The target is a DUF7674 domain-containing protein from Actinomycetes, and the binder is a 79-residue minibinder. All structures and binding outcomes here are computational estimates, not measurements.

Target sequence: MTTPGVPPTDGTTPQPPAPGAPGGSAPAPAASPDVRFVEELVAELPGFADAYEAHVFNENGVLPHVFFMDVVEETVQAFLGEESDVPDWRRTLDFLEERTGSDTPEVQAVIVTSFLNDLPYPGQPGHDIVRHLPPRMAATFSRIRPKG

Starting design: SYKSPLAIMEAYGLTVYREEQVSEEVRIFYARDPNGIEYIVAEELFRTKRGKRYYRLRYRPADGSEWYNMAYYRARRRR

Predicted structure:
Amino acid sequence: MTTPGVPPTDGTTPQPPAPGAPGGSAPAPAASPDVRFVEELVAELPGFADAYEAHVFNENGVLPHVFFMDVVEETVQAFLGEESDVPDWRRTLDFLEERTGSDTPEVQAVIVTSFLNDLPYPGQPGHDIVRHLPPRMAATFSRIRPKG
Amino acid sequence: SYKSPLAIMEAYGLTVYREEQVSEEVRIFYARDPNGIEYIVAEELFRTKRGKRYYRLRYRPADGSEWYNMAYYRARRRR
Repeated sequence: MTTPGVPPTDGTTPQPPAPGAPGGSAPAPAASPDVRFVEELVAELPGFADAYEAHVFNENGVLPHVFFMDVVEETVQAFLGEESDVPDWRRTLDFLEERTGSDTPEVQAVIVTSFLNDLPYPGQPGHDIVRHLPPRMAATFSRIRPKG
Repeated sequence: SYKSPLAIMEAYGLTVYREEQVSEEVRIFYARDPNGIEYIVAEELFRTKRGKRYYRLRYRPADGSEWYNMAYYRARRRR
């Protein structure tokens, strides 16, 4: 029943746990500020846990700008009422708003370029979410996408 | 968004010419780039610990053996 051309299961085998860390990797070097930001988001909003797990499995680590593609998608899905097992979109916006304007450039880059800039464009489903941006995000959004 | 494997492959410059569902969990696409180089693209289901369904999309040259990551995305509910 082996099917040629299908990736071998062991070719998709999750990486083994790092030595000395039961059920996980050894403590990594201090994560960069944007990686820590992703981990804070997931800790505060556990509904992102599945997207985080899928991301780490596929990317073999955390790529914040790529992970935020999932954050945008799930936030828009929640806004549209299309999925019930995604984080509450208002709580996600509040989390991001609280950190908008922080003095950490890596975090600001994620919020601006990989969340705000990636929100739906006019005519796309879910564009109306831009009308619900809290004040700091709304001001930033108006600067980067003045036509909406 | 780029939620469909066909849209993702189009963004990679691939044209699909054959598609095959090889199991409940795996679908294979045969695709060609603009230079005529052929690729095999695999859409492979996986589940998170909490049971959410995702696909991983990987590709290899048709005459090669090494798989490269292409994308992952939430799987639509099966019917």

The binder lays its strands against a largely helical, acidic surface. Its F46, Y54, R56 and Y72 rest along the target's D50 to N58 stretch, while its K3, R50, K52 and R74 form salt bridges. Other binder residues touch the target's N-terminal segment. Each trial alters the parent, the best design so far.

Q: What does R56K do in the binder's fourth strand?

A: It is predicted to weaken binding. Lysine still packs on target F57 and N58 and hydrogen-bonds to the F57 backbone, but arginine's hydrogen bond to N58 is lost and the pose shifts. The branched guanidinium group may reach partners that a single amine cannot.

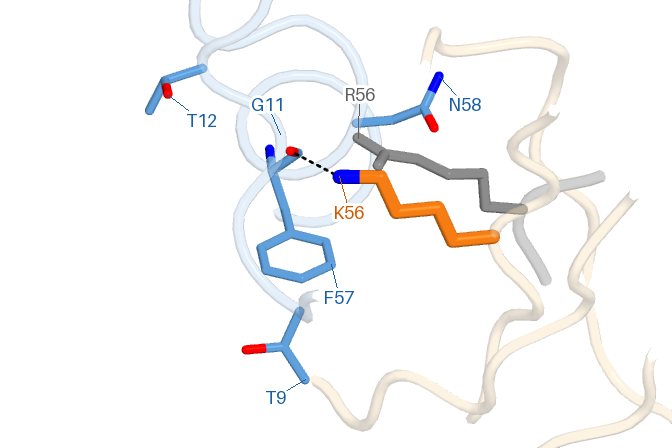
R56K near target F57 and N58, with the old side chain gray, the new one orange and target residues blue. These views use one predicted model apiece and draw its polar contacts as dashes; the text counts only contacts that most of the models share.

Q: How does K49R fare in the loop between the third and fourth strands?

A: Predicted affinity is about the same. Both residues pack on target E53 and make a backbone hydrogen bond with it. Arginine adds a salt bridge to E53 with no evident benefit, so K49 stays.

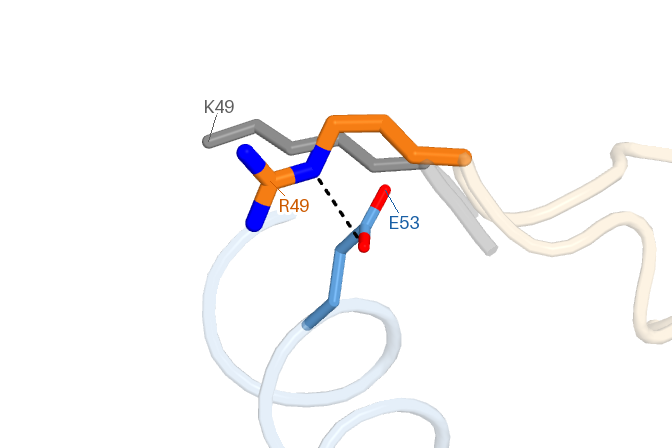
K49R beside target E53.

Q: What follows from E44N in the third strand?

A: Predicted affinity decreases. Glutamate only grazes target P7, and asparagine has no stable contact. Elsewhere, binder F46 gains packing on target E53, and binder R58 a hydrogen bond to the target's N58 backbone. These contacts do not explain the decline.

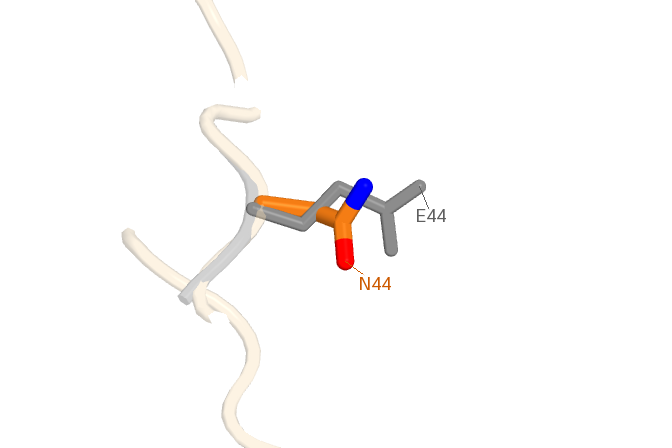
E44N, with the old binder overlaid on the new pose and no target residue near enough to draw.

Q: What happens with R74F in the fifth strand?

A: The change is predicted to be very harmful. Arginine's salt bridge with target D85 gives way to phenylalanine packing on target E83. The pose shifts, and although binder Y68 picks up target P16, binder K52 loses its salt bridge with target D50. This acidic loop probably needs a charged partner.

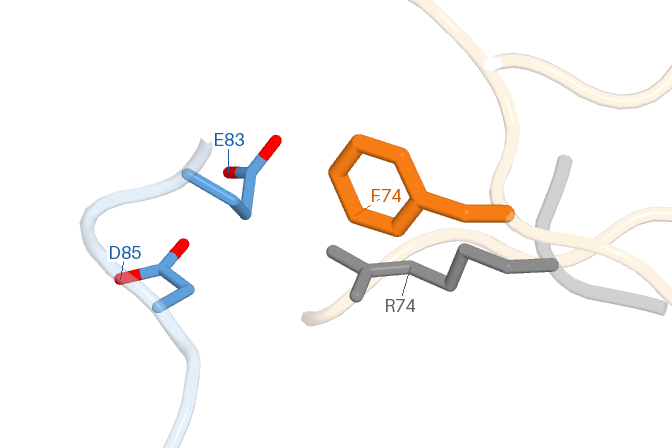
R74F with target E83 and D85.

Q: What is the effect of K52R in the fourth strand?

A: Predicted affinity is higher. Lysine packs on target D50 and D85, forms a salt bridge with D50 and hydrogen-bonds to the D85 backbone. In a shifted pose, arginine gives up the D85 packing, keeps the rest and adds salt bridges to target E74 and D85. Its broad charged group seems suited to linking clustered carboxylates. This design becomes the parent.

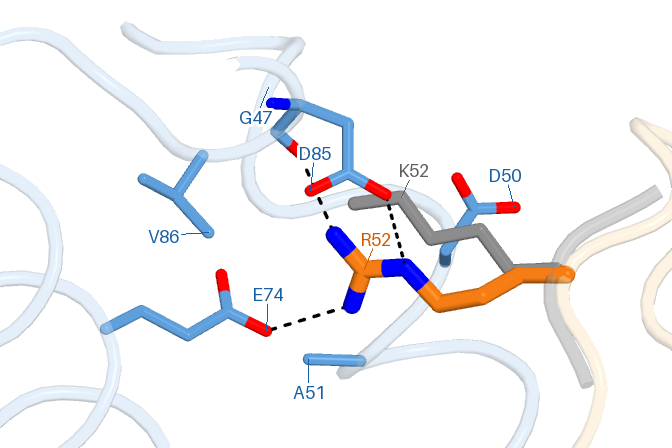
K52R among target D50, E74 and D85.

Q: How does R56E compare with this parent?

A: Binding is predicted to weaken. Arginine packs on target F57, whereas glutamate holds no lasting contact and the binder adopts a different pose. A shorter, negative side chain is probably a poor match for this acidic surface.

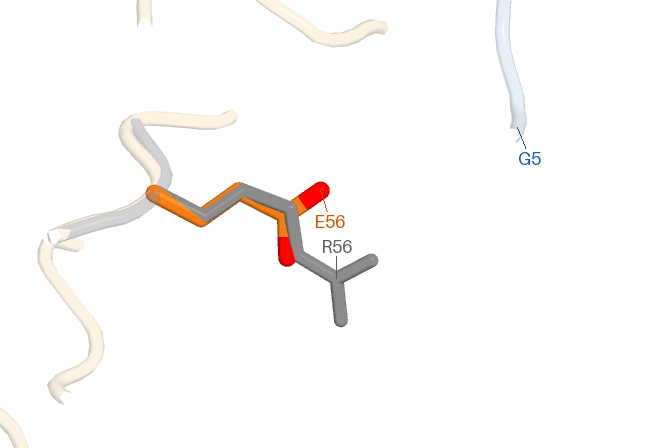
R56E near target G5, with the old binder overlaid on the new pose.

Q: What comes of Y54H in the fourth strand?

A: Predicted affinity drops sharply. Tyrosine packs on target A54, but the histidine variant cannot be placed with confidence, so its contacts are unknown. The smaller, more polar ring may cover the alanine less well.

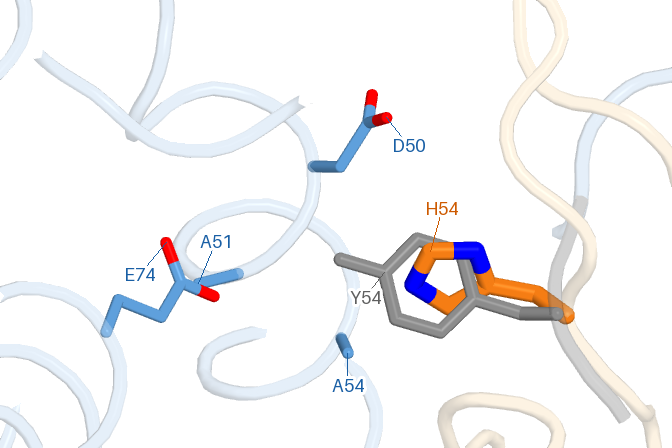
Y54H with target D50, A51, A54 and E74.

Q: What does K49H do in the loop?

A: It is predicted to weaken binding greatly. The backbone hydrogen bond and packing with target E53 disappear. As the pose shifts, binder F46 leaves target A54 and F57, and binder T48 stops packing on E53. New contacts, from binder R52 to the target's G47 backbone and from binder N69 and Y72 to F57, apparently cannot compensate. The ring may disturb how the loop sits.

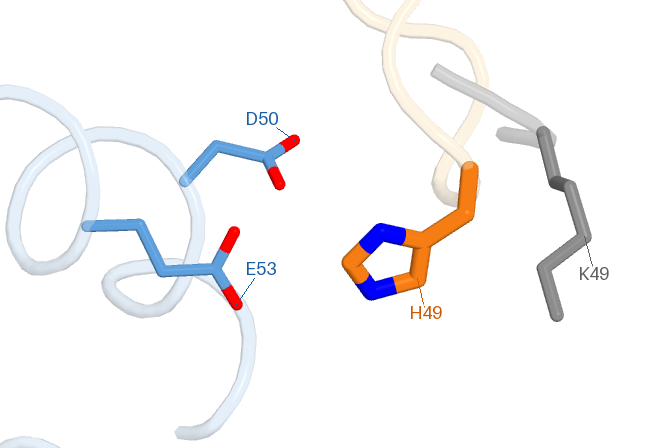
K49H near target D50 and E53, with the old binder overlaid on the new pose.

Q: How does R76K fare in the binder's C-terminal tail?

A: The change is predicted to be harmless, though no improvement. The salt bridge with target E83 is lost, while in the shifted pose binder R77 forms one with target D85, perhaps offsetting it. R76 stays.

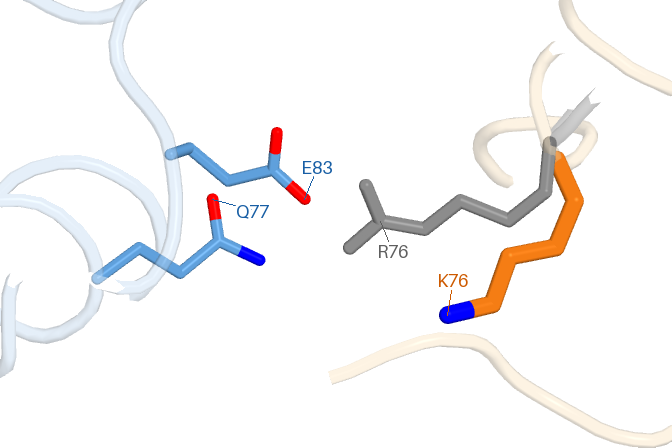
R76K with target Q77 and E83.

Q: What about R74E in the fifth strand?

A: Predicted affinity is far lower. The parent's arginine pairs with target E83 and D85, while the variant has no reliable pose. Glutamate would probably repel those acids, and together with R74F this suggests that the positive charge matters.

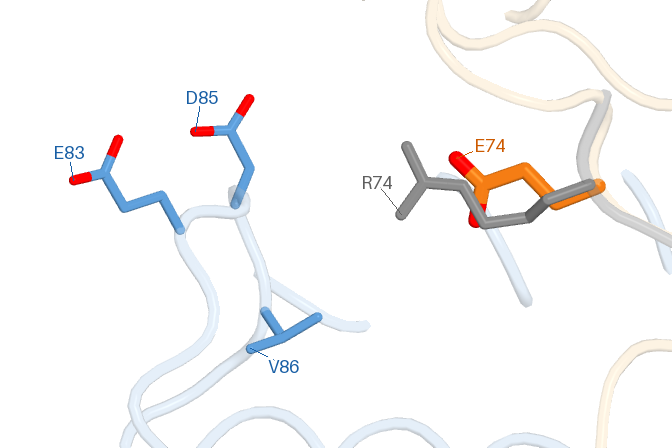
R74E with target E83, D85 and V86.

Q: What follows from I28N in the second strand?

A: Predicted affinity hardly moves. Isoleucine merely brushes target G5, and asparagine makes no persistent contact in the shifted pose. That touch seems to contribute little, and I28 stays.

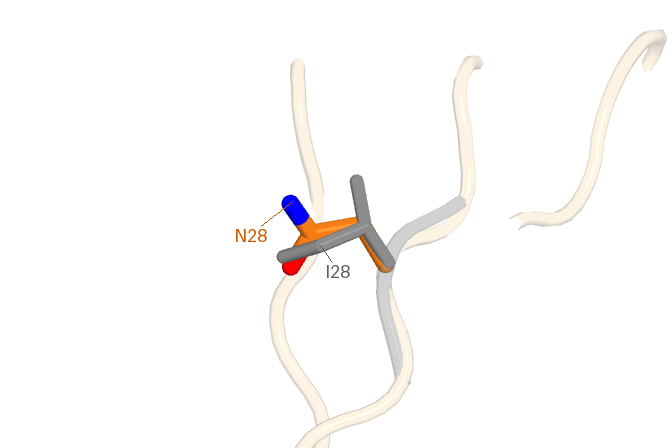
I28N, with the old binder overlaid on the new pose and no target residue near enough to draw.

Q: What is the effect of R58W in the fourth strand?

A: It is predicted to strengthen binding. Arginine packs on target P7, yet tryptophan has no steady contact with the target. The pose shifts so that binder R56 gains a hydrogen bond to target N58, and binder N69 moves its hydrogen bond from that residue's backbone to its side chain. The benefit may therefore be indirect, through better placement of these residues. This design becomes the parent, carrying K52R and R58W.

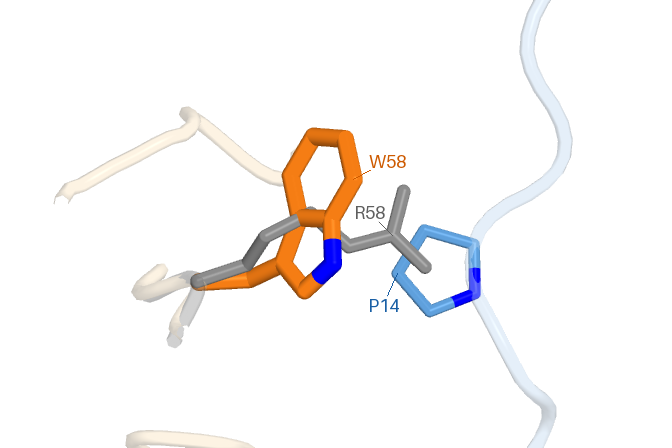
R58W near target P14, with the old binder overlaid on the new pose.

Q: How does N69S fare in the fifth strand?

A: The change is predicted to be harmful. Both residues hydrogen-bond to target N58, so the contacts alone do not account for it. The pose shifts, perhaps because the shorter serine needs a different approach.

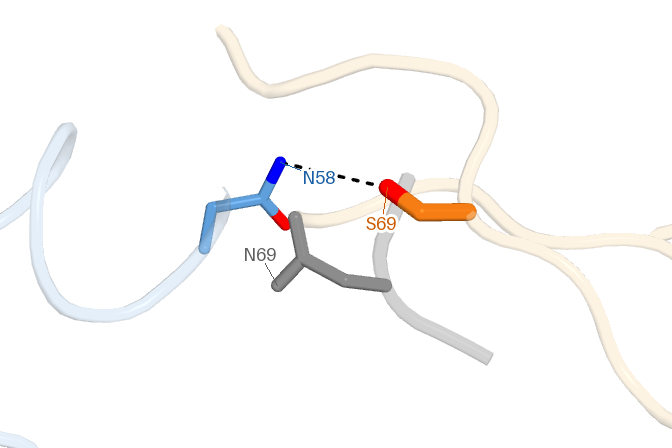
N69S beside target N58.

Q: What happens with R60L in the fourth strand?

A: Predicted binding is essentially unchanged. Arginine makes only glancing contact with target P8, and leucine has no stable partner after the pose shifts. The position appears peripheral, and R60 stays.

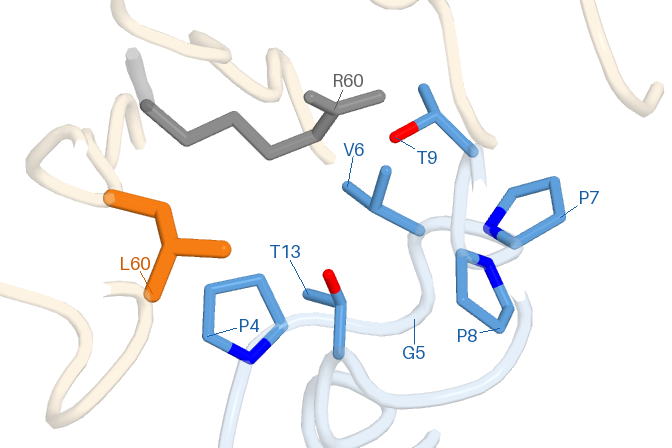
R60L near the target's N-terminal segment, including P7, P8 and T9.

Q: What does Y72D do in the fifth strand?

A: Predicted affinity decreases steeply. Tyrosine packs on target A54, H55, N58, E59 and D70 and hydrogen-bonds to H55 and D70. The aspartate variant has no trustworthy pose, plausibly because it removes the ring that fills this site and puts a negative charge near target acids.

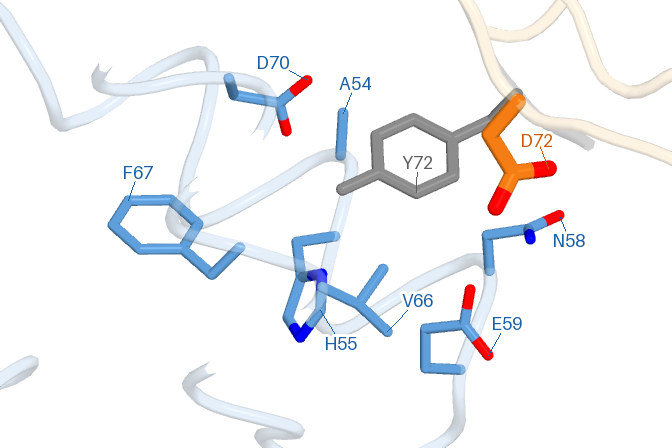
Y72D among target A54, H55, N58, E59 and D70, with the variant overlaid on the earlier design's pose.

Q: What comes of K49N in the loop?

A: It is predicted to be harmless. Asparagine keeps the backbone hydrogen bond and packing with target E53, and in the shifted pose binder A42 packs on target P7. Since lysine, arginine and asparagine all preserve the E53 contacts and histidine does not, loop geometry seems to matter more than charge. With no gain, K49 stays.

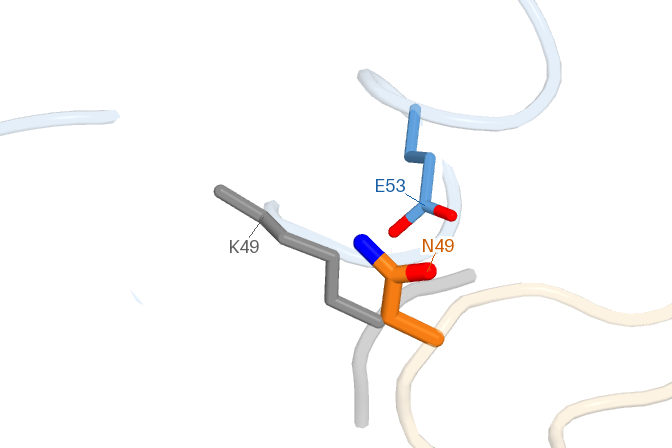
K49N beside target E53.

Q: How does E66R fare in the loop before the fifth strand?

A: Predicted affinity stays level. Neither residue makes lasting contact with the target, although the pose shifts and binder K3 packs on target M69. Extra positive charge seems of little use without a partner, and E66 stays.

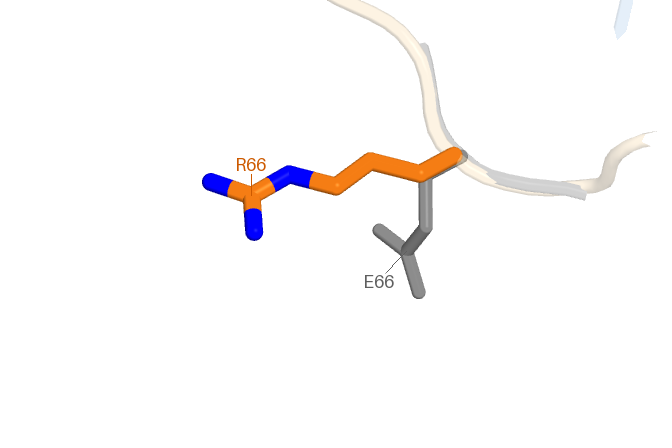
E66R, with the old binder overlaid on the new pose and no target residue near enough to draw.

The best design overall combines K52R and R58W. It is predicted to bind far more strongly than the start, with a confidently modelled interface.

Final design: SYKSPLAIMEAYGLTVYREEQVSEEVRIFYARDPNGIEYIVAEELFRTKRGRRYYRLWYRPADGSEWYNMAYYRARRRR

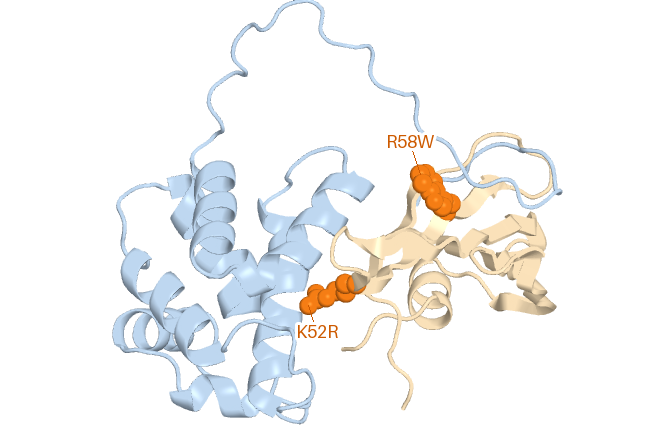
The final complex, with the target pale blue, the binder pale orange and the side chains changed by K52R and R58W as orange spheres.

For this target, the predictions favor positive side chains placed directly against its acids: arginine at binder position 52 for target D50, E74 and D85, and at 74 for D85. They also favor tyrosines at 54 and 72, covering the helical surface around target A54, with binder Y72 hydrogen-bonding to target H55 and D70. Binder F46 on target A54 and F57, and binder T48 and R50 at target D50, add to the modelled interface but are untested.

Around target N58, the predictions prefer binder R56 and N69, with W58 apparently helping indirectly. Binder position 49 needs a residue that preserves the backbone hydrogen bond with target E53, while 28, 60, 66 and 76 tolerate the changes tried. The predictions argue against acids at binder positions 56, 72 and 74, histidine at 49 or 54, phenylalanine at 74, shorter side chains at 56 or 69, and, for unclear reasons, asparagine at 44.